# Recognition of an Akkermansia ApaG domain-containing protein by a minibinder

The target was an ApaG domain-containing protein from Akkermansia.

Target sequence: MVLPLLTSLEVRLTPRSLYLRNEKLERMIRDDGRIPMPYNVSIRNAGDGAVRIIGKKWTVRSHEDGTQVIEGDELFGSRPLLCQGQIFAFNGLQMLRLPARIQLTLLVRDEAGILYHTDPVSLKW

Starting binder sequence: NASARIIEAPFPDEDEEDDGELSDEQLLAVLRFMLENLEHGQGYGDEESRKRMMRRIRRLIRELEQ

Folding the sequences together gives this model.
């Protein structure tokens, strides 16, 4: 079933920096082979009505590891309600073998109980 | 209820002048951030690799808390 697209919820996914200089941490990362890649997500409701975020879908594509889909019905333990003009933002981390691409889509519900998905946003490395 | 919430990264940005290693307190913050993201399935990897990394992180956290 294909959900309708909600374009009035503006999702932005941007890379972040994380200072990781520590011998034990660097060795642990090197032994594993996946690099911590931090990001920020910012979500703004530019629409007229309130929208509740009720799920997330990460699509992770790595040249070495293929494609993985990670779904959840919460956003860091909450389902935020965004009234007109409100913003919800968070920092997160993906452990990736590069080159890789991550894509985020949210599952949202409007005041009438209608479900939508958001425009996908991506980062690649 | 409408709310605005930001979950901040627990450490300085990379453009800082400090080129030394993380302090134990900073390292704990990084490790806890990594662990939280792996627990909520935001880290990439097969399940065994994810669990192995989480075990290594928890061990280092315990060592630092001594």
């Amino acid at each position: 079933m294909v959900l309708p697209l909600l374009t009035s919820l503006e999702v932005r996914l941007t890379p972040r920096s994380l200072y990781l200089r520590n011998e034990k941490l660097e060795r642990m990362i090197r032994d594993d082979g996946r690099i911590p890649m931090p990001y920020n997500v910012s979500i703004r409701n530019a629409g007229d009505g309130a929208v509740r975020i009720i799920g997330k879908k990460w699509t992770v594509r790595s040249h070495e590891d293929g494609t993985q889909v990670i779904e959840g019905d919460e956003l860091f333990g909450s389902r935020p309600l965004l009234c007109q003009g409100q913003i919800f933002a968070f920092n997160g981390l993906q452990m990736l073998r590069l080159p890789a691409r991550i894509q985020l889509t949210l599952l949202v519900r409007d005041e009438a109980g209608i479900l939508y998905h958001t425009d996908p946003v991506s980062l690649k490395w | 209820n409408a709310s605005a919430r930001i979950i901040e990264a627990p450490f300085p940005d990379e453009d800082e002048e400090d080129d030394g290693e993380l302090s134990d307190e900073q390292l704990l913050a990084v490790l806890r951030f990594m662990l939280e993201n792996l627990e909520h399935g935001q880290g990439y990897g097969d399940e065994e690799s994810r669990k192995r990394m989480m075990r290594r992180i928890r061990r280092l956290i315990r060592e630092l808390e001594q």

All structures and effects on binding described here were computed, not measured.

## E21R, L38D and E63V

Introduced into the binder, E21R, L38D and E63V severely compromised predicted affinity. Binder E21 had contacted target R21, N22 and E23, while E63 had formed a salt bridge with target K24 and L38 had grazed target M95. The mutant could not be placed reliably, leaving the cause uncertain. The starting design remained the reference, the best design so far and the basis for the next mutant.

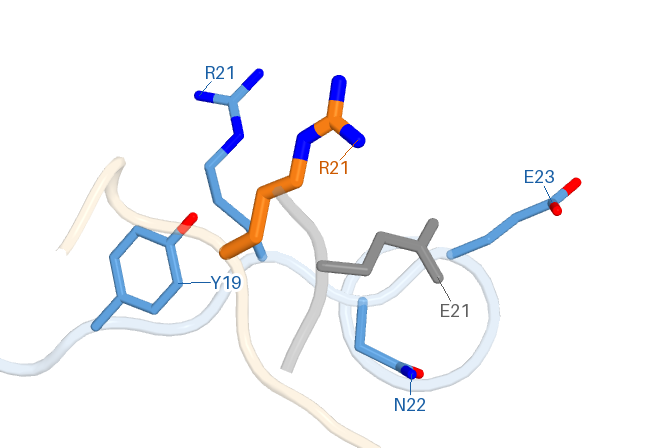
E21R overlaid on the earlier pose, with the old side chain gray, the new one orange, and target R21, N22 and E23 blue. Each close-up shows one of several predicted models, with close polar atoms joined by dashes; the text goes by what most predictions agree on, which may be fewer bonds.

## F33D and Q42Y

The F33D/Q42Y mutant was predicted to bind more weakly than the reference. Its pose shifted: binder residue 33 left target N91, G92 and L93 for F76, and Y42 met target I70. The former phenylalanine site probably suited a carboxylate poorly. Neither change was kept.

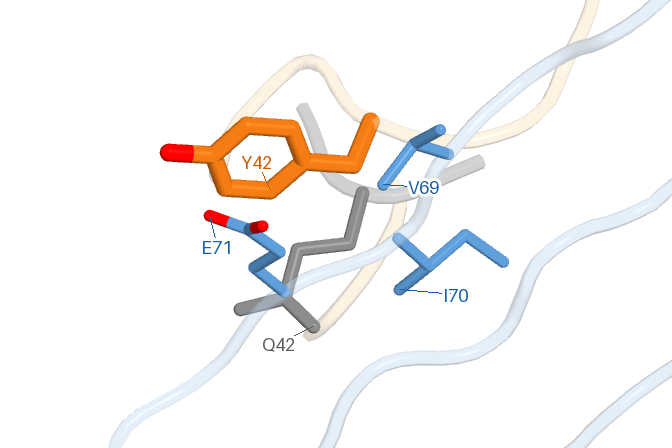
Q42Y near target V69, I70 and E71, with the old binder overlaid on the new pose.

## Y44S and M53E

In predicted binding, Y44S with M53E was a large step backward, and the pair was dropped. Binder Y44 had rested against target R34 and M95, and M53 against target M28 and D32. No dependable pose emerged, but removing a ring and bringing negative charge toward D32 were both plausible costs.

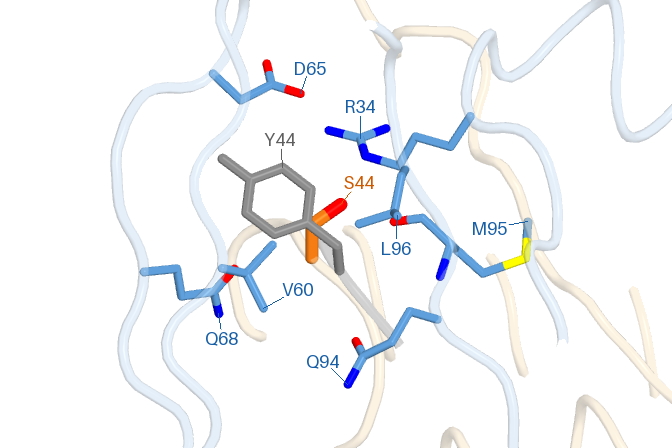
Y44S overlaid on the earlier pose, near target R34, Q68 and M95.

## A2Q and P12V

The computed effect of A2Q and P12V was improved target engagement, making this mutant the reference. Both positions had been marginal. Binder Q2 now hydrogen-bonded to target L81 and Q86, lay against F88, and paired its backbone with I87 and A89. Binder V12 paired with the backbone of target S17 and touched Y19. Together they appeared to fasten the binder's N-terminal loop at two points.

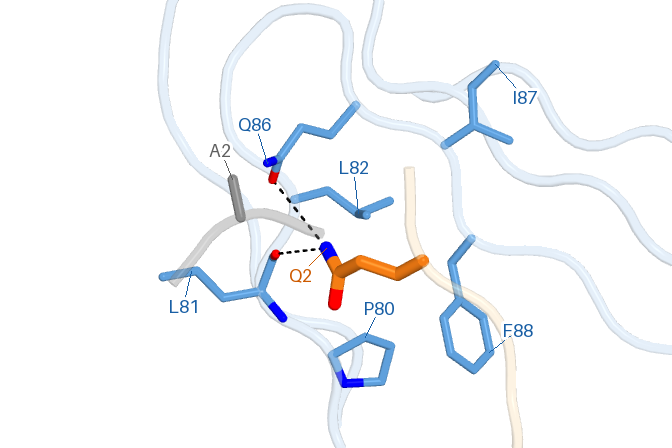
A2Q near target L81, Q86, I87 and F88, with the old binder overlaid on the new pose.

## S49F and I57T

Introducing S49F and I57T lowered predicted affinity, and neither was retained. Binder F49 covered target D32, R34 and M95, where serine had made little contact, but Y44 lost its hold on D32, suggesting competition between the rings. Binder residue 57 only grazed target M28 in either form.

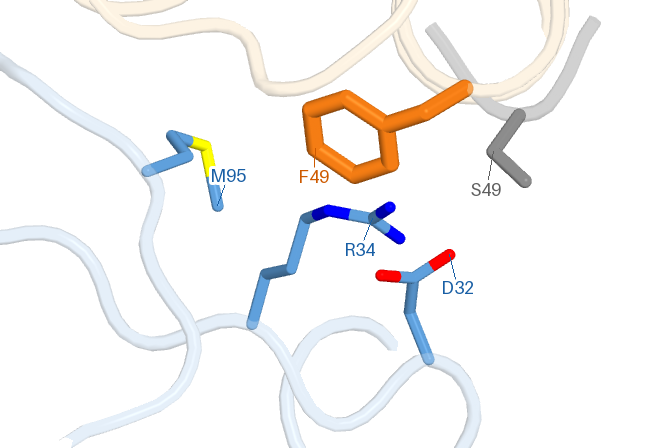
S49F beside target D32, R34 and M95.

## R5N, Q26R and G45P

The R5N/Q26R/G45P mutant was a stronger predicted binder and became the reference. Binder R5 had lacked a stable partner in the previous reference, whereas N5 lay against target F90 and N91 and hydrogen-bonded to the N91 backbone. Binder P45 exchanged a hydrogen bond to target Q68 for packing, and R26 merely brushed target Y19. The new N5 contacts offered a likely explanation, although no change was tested alone.

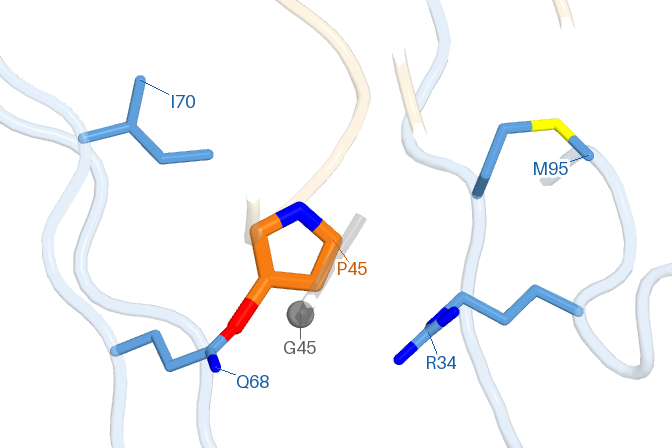
G45P near target R34, Q68, I70 and M95.

## F11Y, E21D and L22G

In modelled binding, F11Y, E21D and L22G were a major setback and were discarded. Binder Y11 added hydrogen bonds to target Y39 and N91, but positions 21 and 22 lost their grip on target Y19 through E23. A shorter acid and a flexible glycine probably released that stretch of the binder's loop.

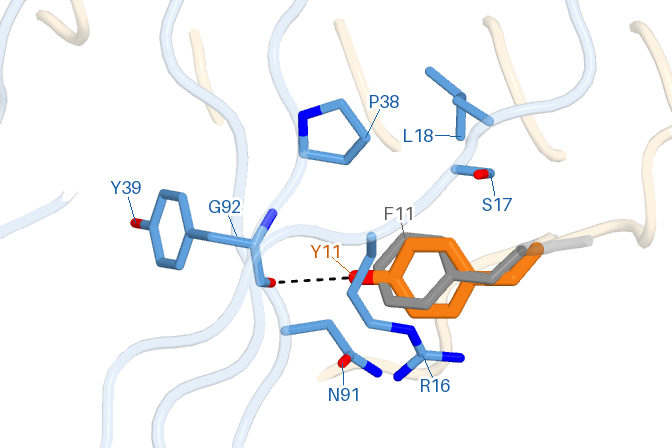
F11Y among target R16, P38, Y39 and N91.

## D18P and F33W

Predicted engagement improved with D18P and F33W, and both entered the reference. Binder P18 packed against and hydrogen-bonded to target Y19, which aspartate had scarcely reached. Binder W33 kept phenylalanine's contacts with target N91, G92 and L93 and added L18. A stiffer loop and a broader ring may both have helped, despite the loss of the salt bridge from binder E63 to target K24.

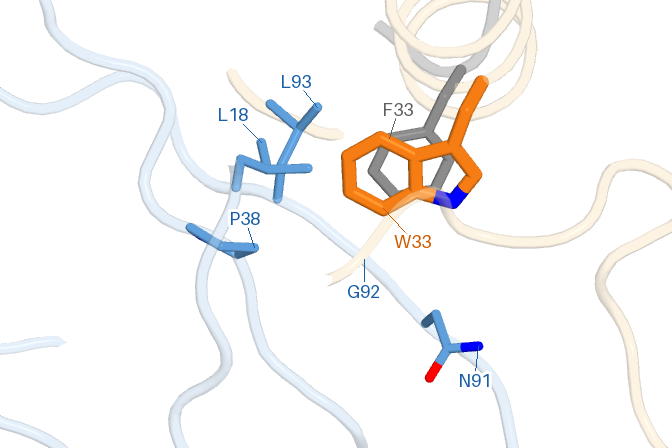
F33W beside target L18, N91, G92 and L93.

## S49F and I57T in the updated reference

Introduced into this reference, S49F and I57T sharply reduced predicted affinity and were again dropped. Binder F49 reached target R34 and M95, while M34 lost contact with target P36. The contacts did not explain the size of the loss; in both attempts, polar threonine may have disturbed the binder's own helix packing.

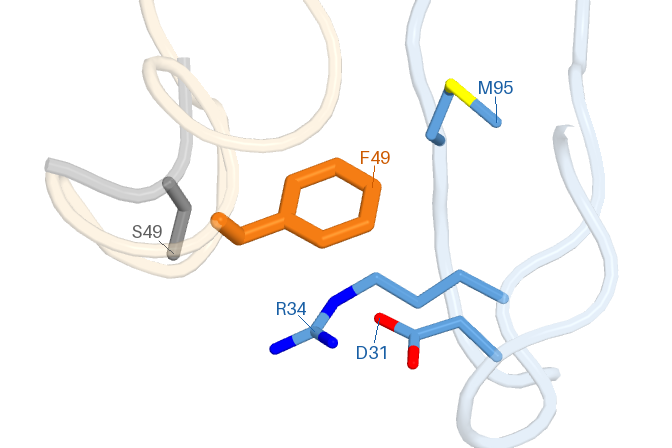
S49F near target D31, R34 and M95.

## Q2E and L27V

The Q2E/L27V mutant was expected to bind more weakly and was set aside. Binder E2 kept none of glutamine's contacts, perhaps because a carboxylate cannot donate a hydrogen bond to the backbone of target L81. The shorter binder V27 still touched target N22 but no longer L25.

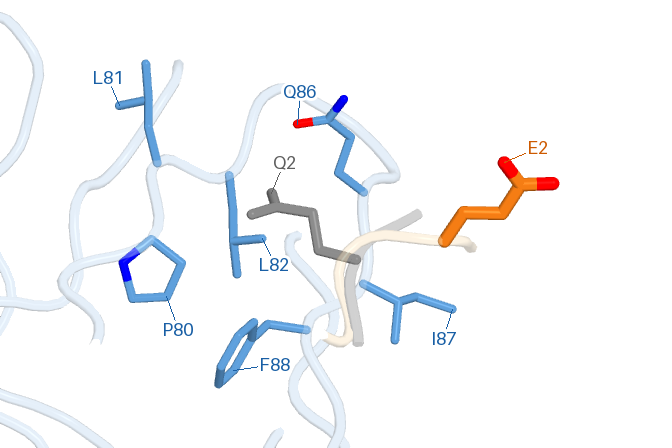
Q2E near target L81, Q86, I87 and F88.

## V12N and R56N

In predicted binding, V12N with R56N fell behind the reference, which stayed unchanged. Binder N12 preserved backbone pairing with target S17 but lost packing against S17 and L18, suggesting a preference for a nonpolar side chain. Binder residue 56 contacted target M28 either way.

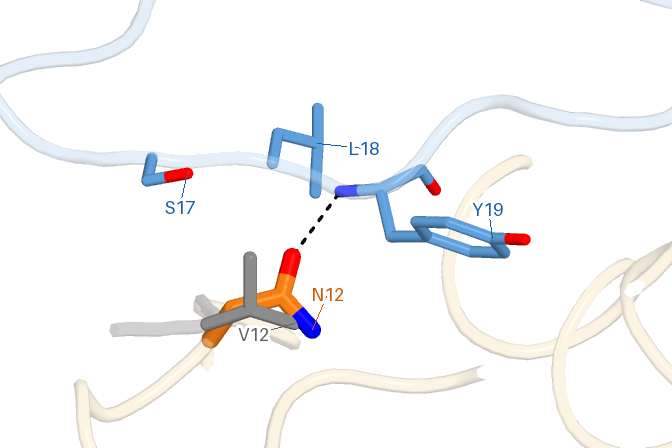
V12N beside target S17, L18 and Y19.

## Q2M, A4Y and N37F

The modelled effect of Q2M, A4Y and N37F was reduced engagement, so none was kept. Binder M2 lost hydrogen bonds to target L81 and A89, Y4 lacked alanine's contact with target F76, and F37 lost asparagine's bond to the backbone of target L93. Added bulk apparently could not replace well-placed amides.

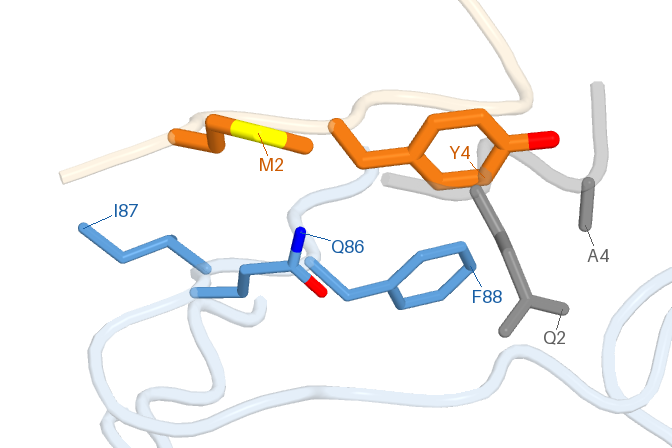
Q2M and A4Y near target Q86, I87 and F88, with the old binder overlaid on the new pose.

## E17K, G43Q and Y44I

Introducing E17K, G43Q and Y44I greatly weakened predicted affinity, and the reference stood. Binder K17 gained packing against target Y19, and Q43 against target L93 and Q94. Binder I44, however, retained only target M95, giving up R34 and tyrosine's hydrogen bond to D32. That loss may have outweighed the additions.

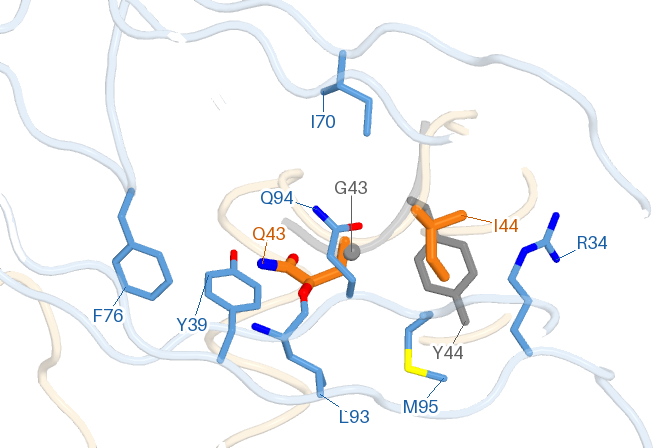
G43Q and Y44I near target R34, L93, Q94 and M95.

## L27Q, H40N and L60H

The L27Q/H40N/L60H mutant was a far weaker predicted binder and was abandoned. Binder L27 had contacted target N22 and L25, H40 had met target F76 and G77, and L60 had lain along target K24. The new pose was too uncertain to interpret, though replacing two helical leucines with polar residues could have harmed either fold or interface.

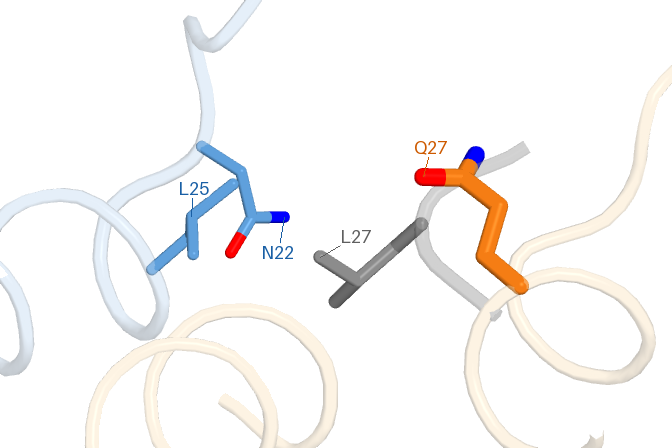
L27Q overlaid on the earlier pose, beside target N22 and L25.

## F11I and I57G

In computed binding, F11I with I57G was a large loss, and neither was carried forward. Binder F11 had spanned target R16, L18, P38 and N91; isoleucine reached only N91. Binder G57 still grazed target M28, but glycine may have destabilized the second helix.

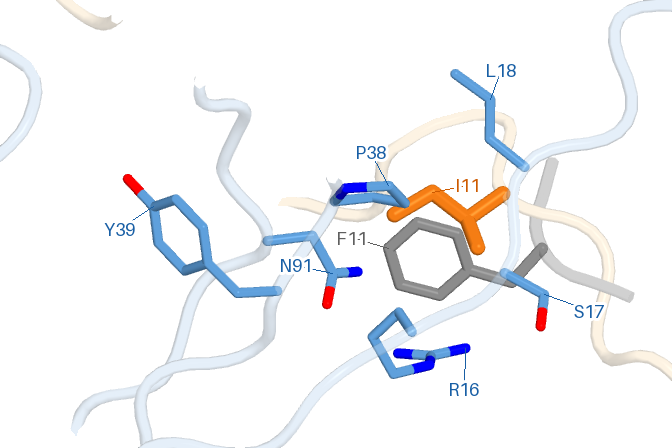
F11I among target R16, L18, P38 and N91.

## G43P and S49A

Predicted engagement fell steeply with G43P and S49A, and both were rejected. Binder P43 touched target W58, V60, I70 and Q94 but lost glycine's backbone pairing with M95, plausibly because proline restricts the backbone and lacks an amide hydrogen. Binder A4 also lost its pairing with target A89, while A49 gave up only a faint contact with target R34.

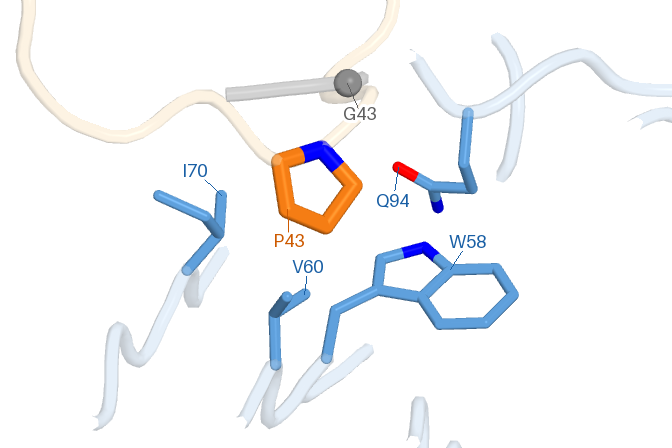
G43P near target W58, V60, I70 and Q94, with the old binder overlaid on the new pose.

## The resulting design

The best design combined A2Q, R5N, P12V, D18P, Q26R, F33W and G45P, and was predicted to bind far better than the start.

Final binder sequence: NQSANIIEAPFVDEDEEPDGELSDERLLAVLRWMLENLEHGQGYPDEESRKRMMRRIRRLIRELEQ

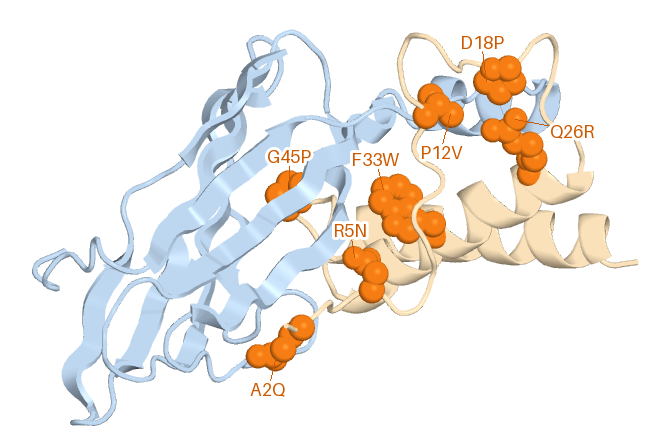
The final complex, with the target pale blue, the binder pale orange, and side chains differing from the start as orange spheres.

## What the predictions favored

The predictions favored a binder loop hydrogen-bonded along the target's backbone: Q2, A4 and N5 at target I87 through N91, V12 at target S17, and L22 at target R21. Neutral amides suited binder positions 2, 5 and 37, nonpolar side chains suited 12, 22 and 27, and proline was accommodated at 18 and 45. Aromatic rings were preferred at binder 11 and 33, against target L18 and N91, and tyrosine at binder 44, against target D32, R34 and M95.

Disfavored mutants placed acids at binder 2, 33 or 53, shortened the side chains at 11, 22, 27 or 44, replaced I57, or put proline at 43. Because every mutant combined changes, these preferences for individual positions remained inferences.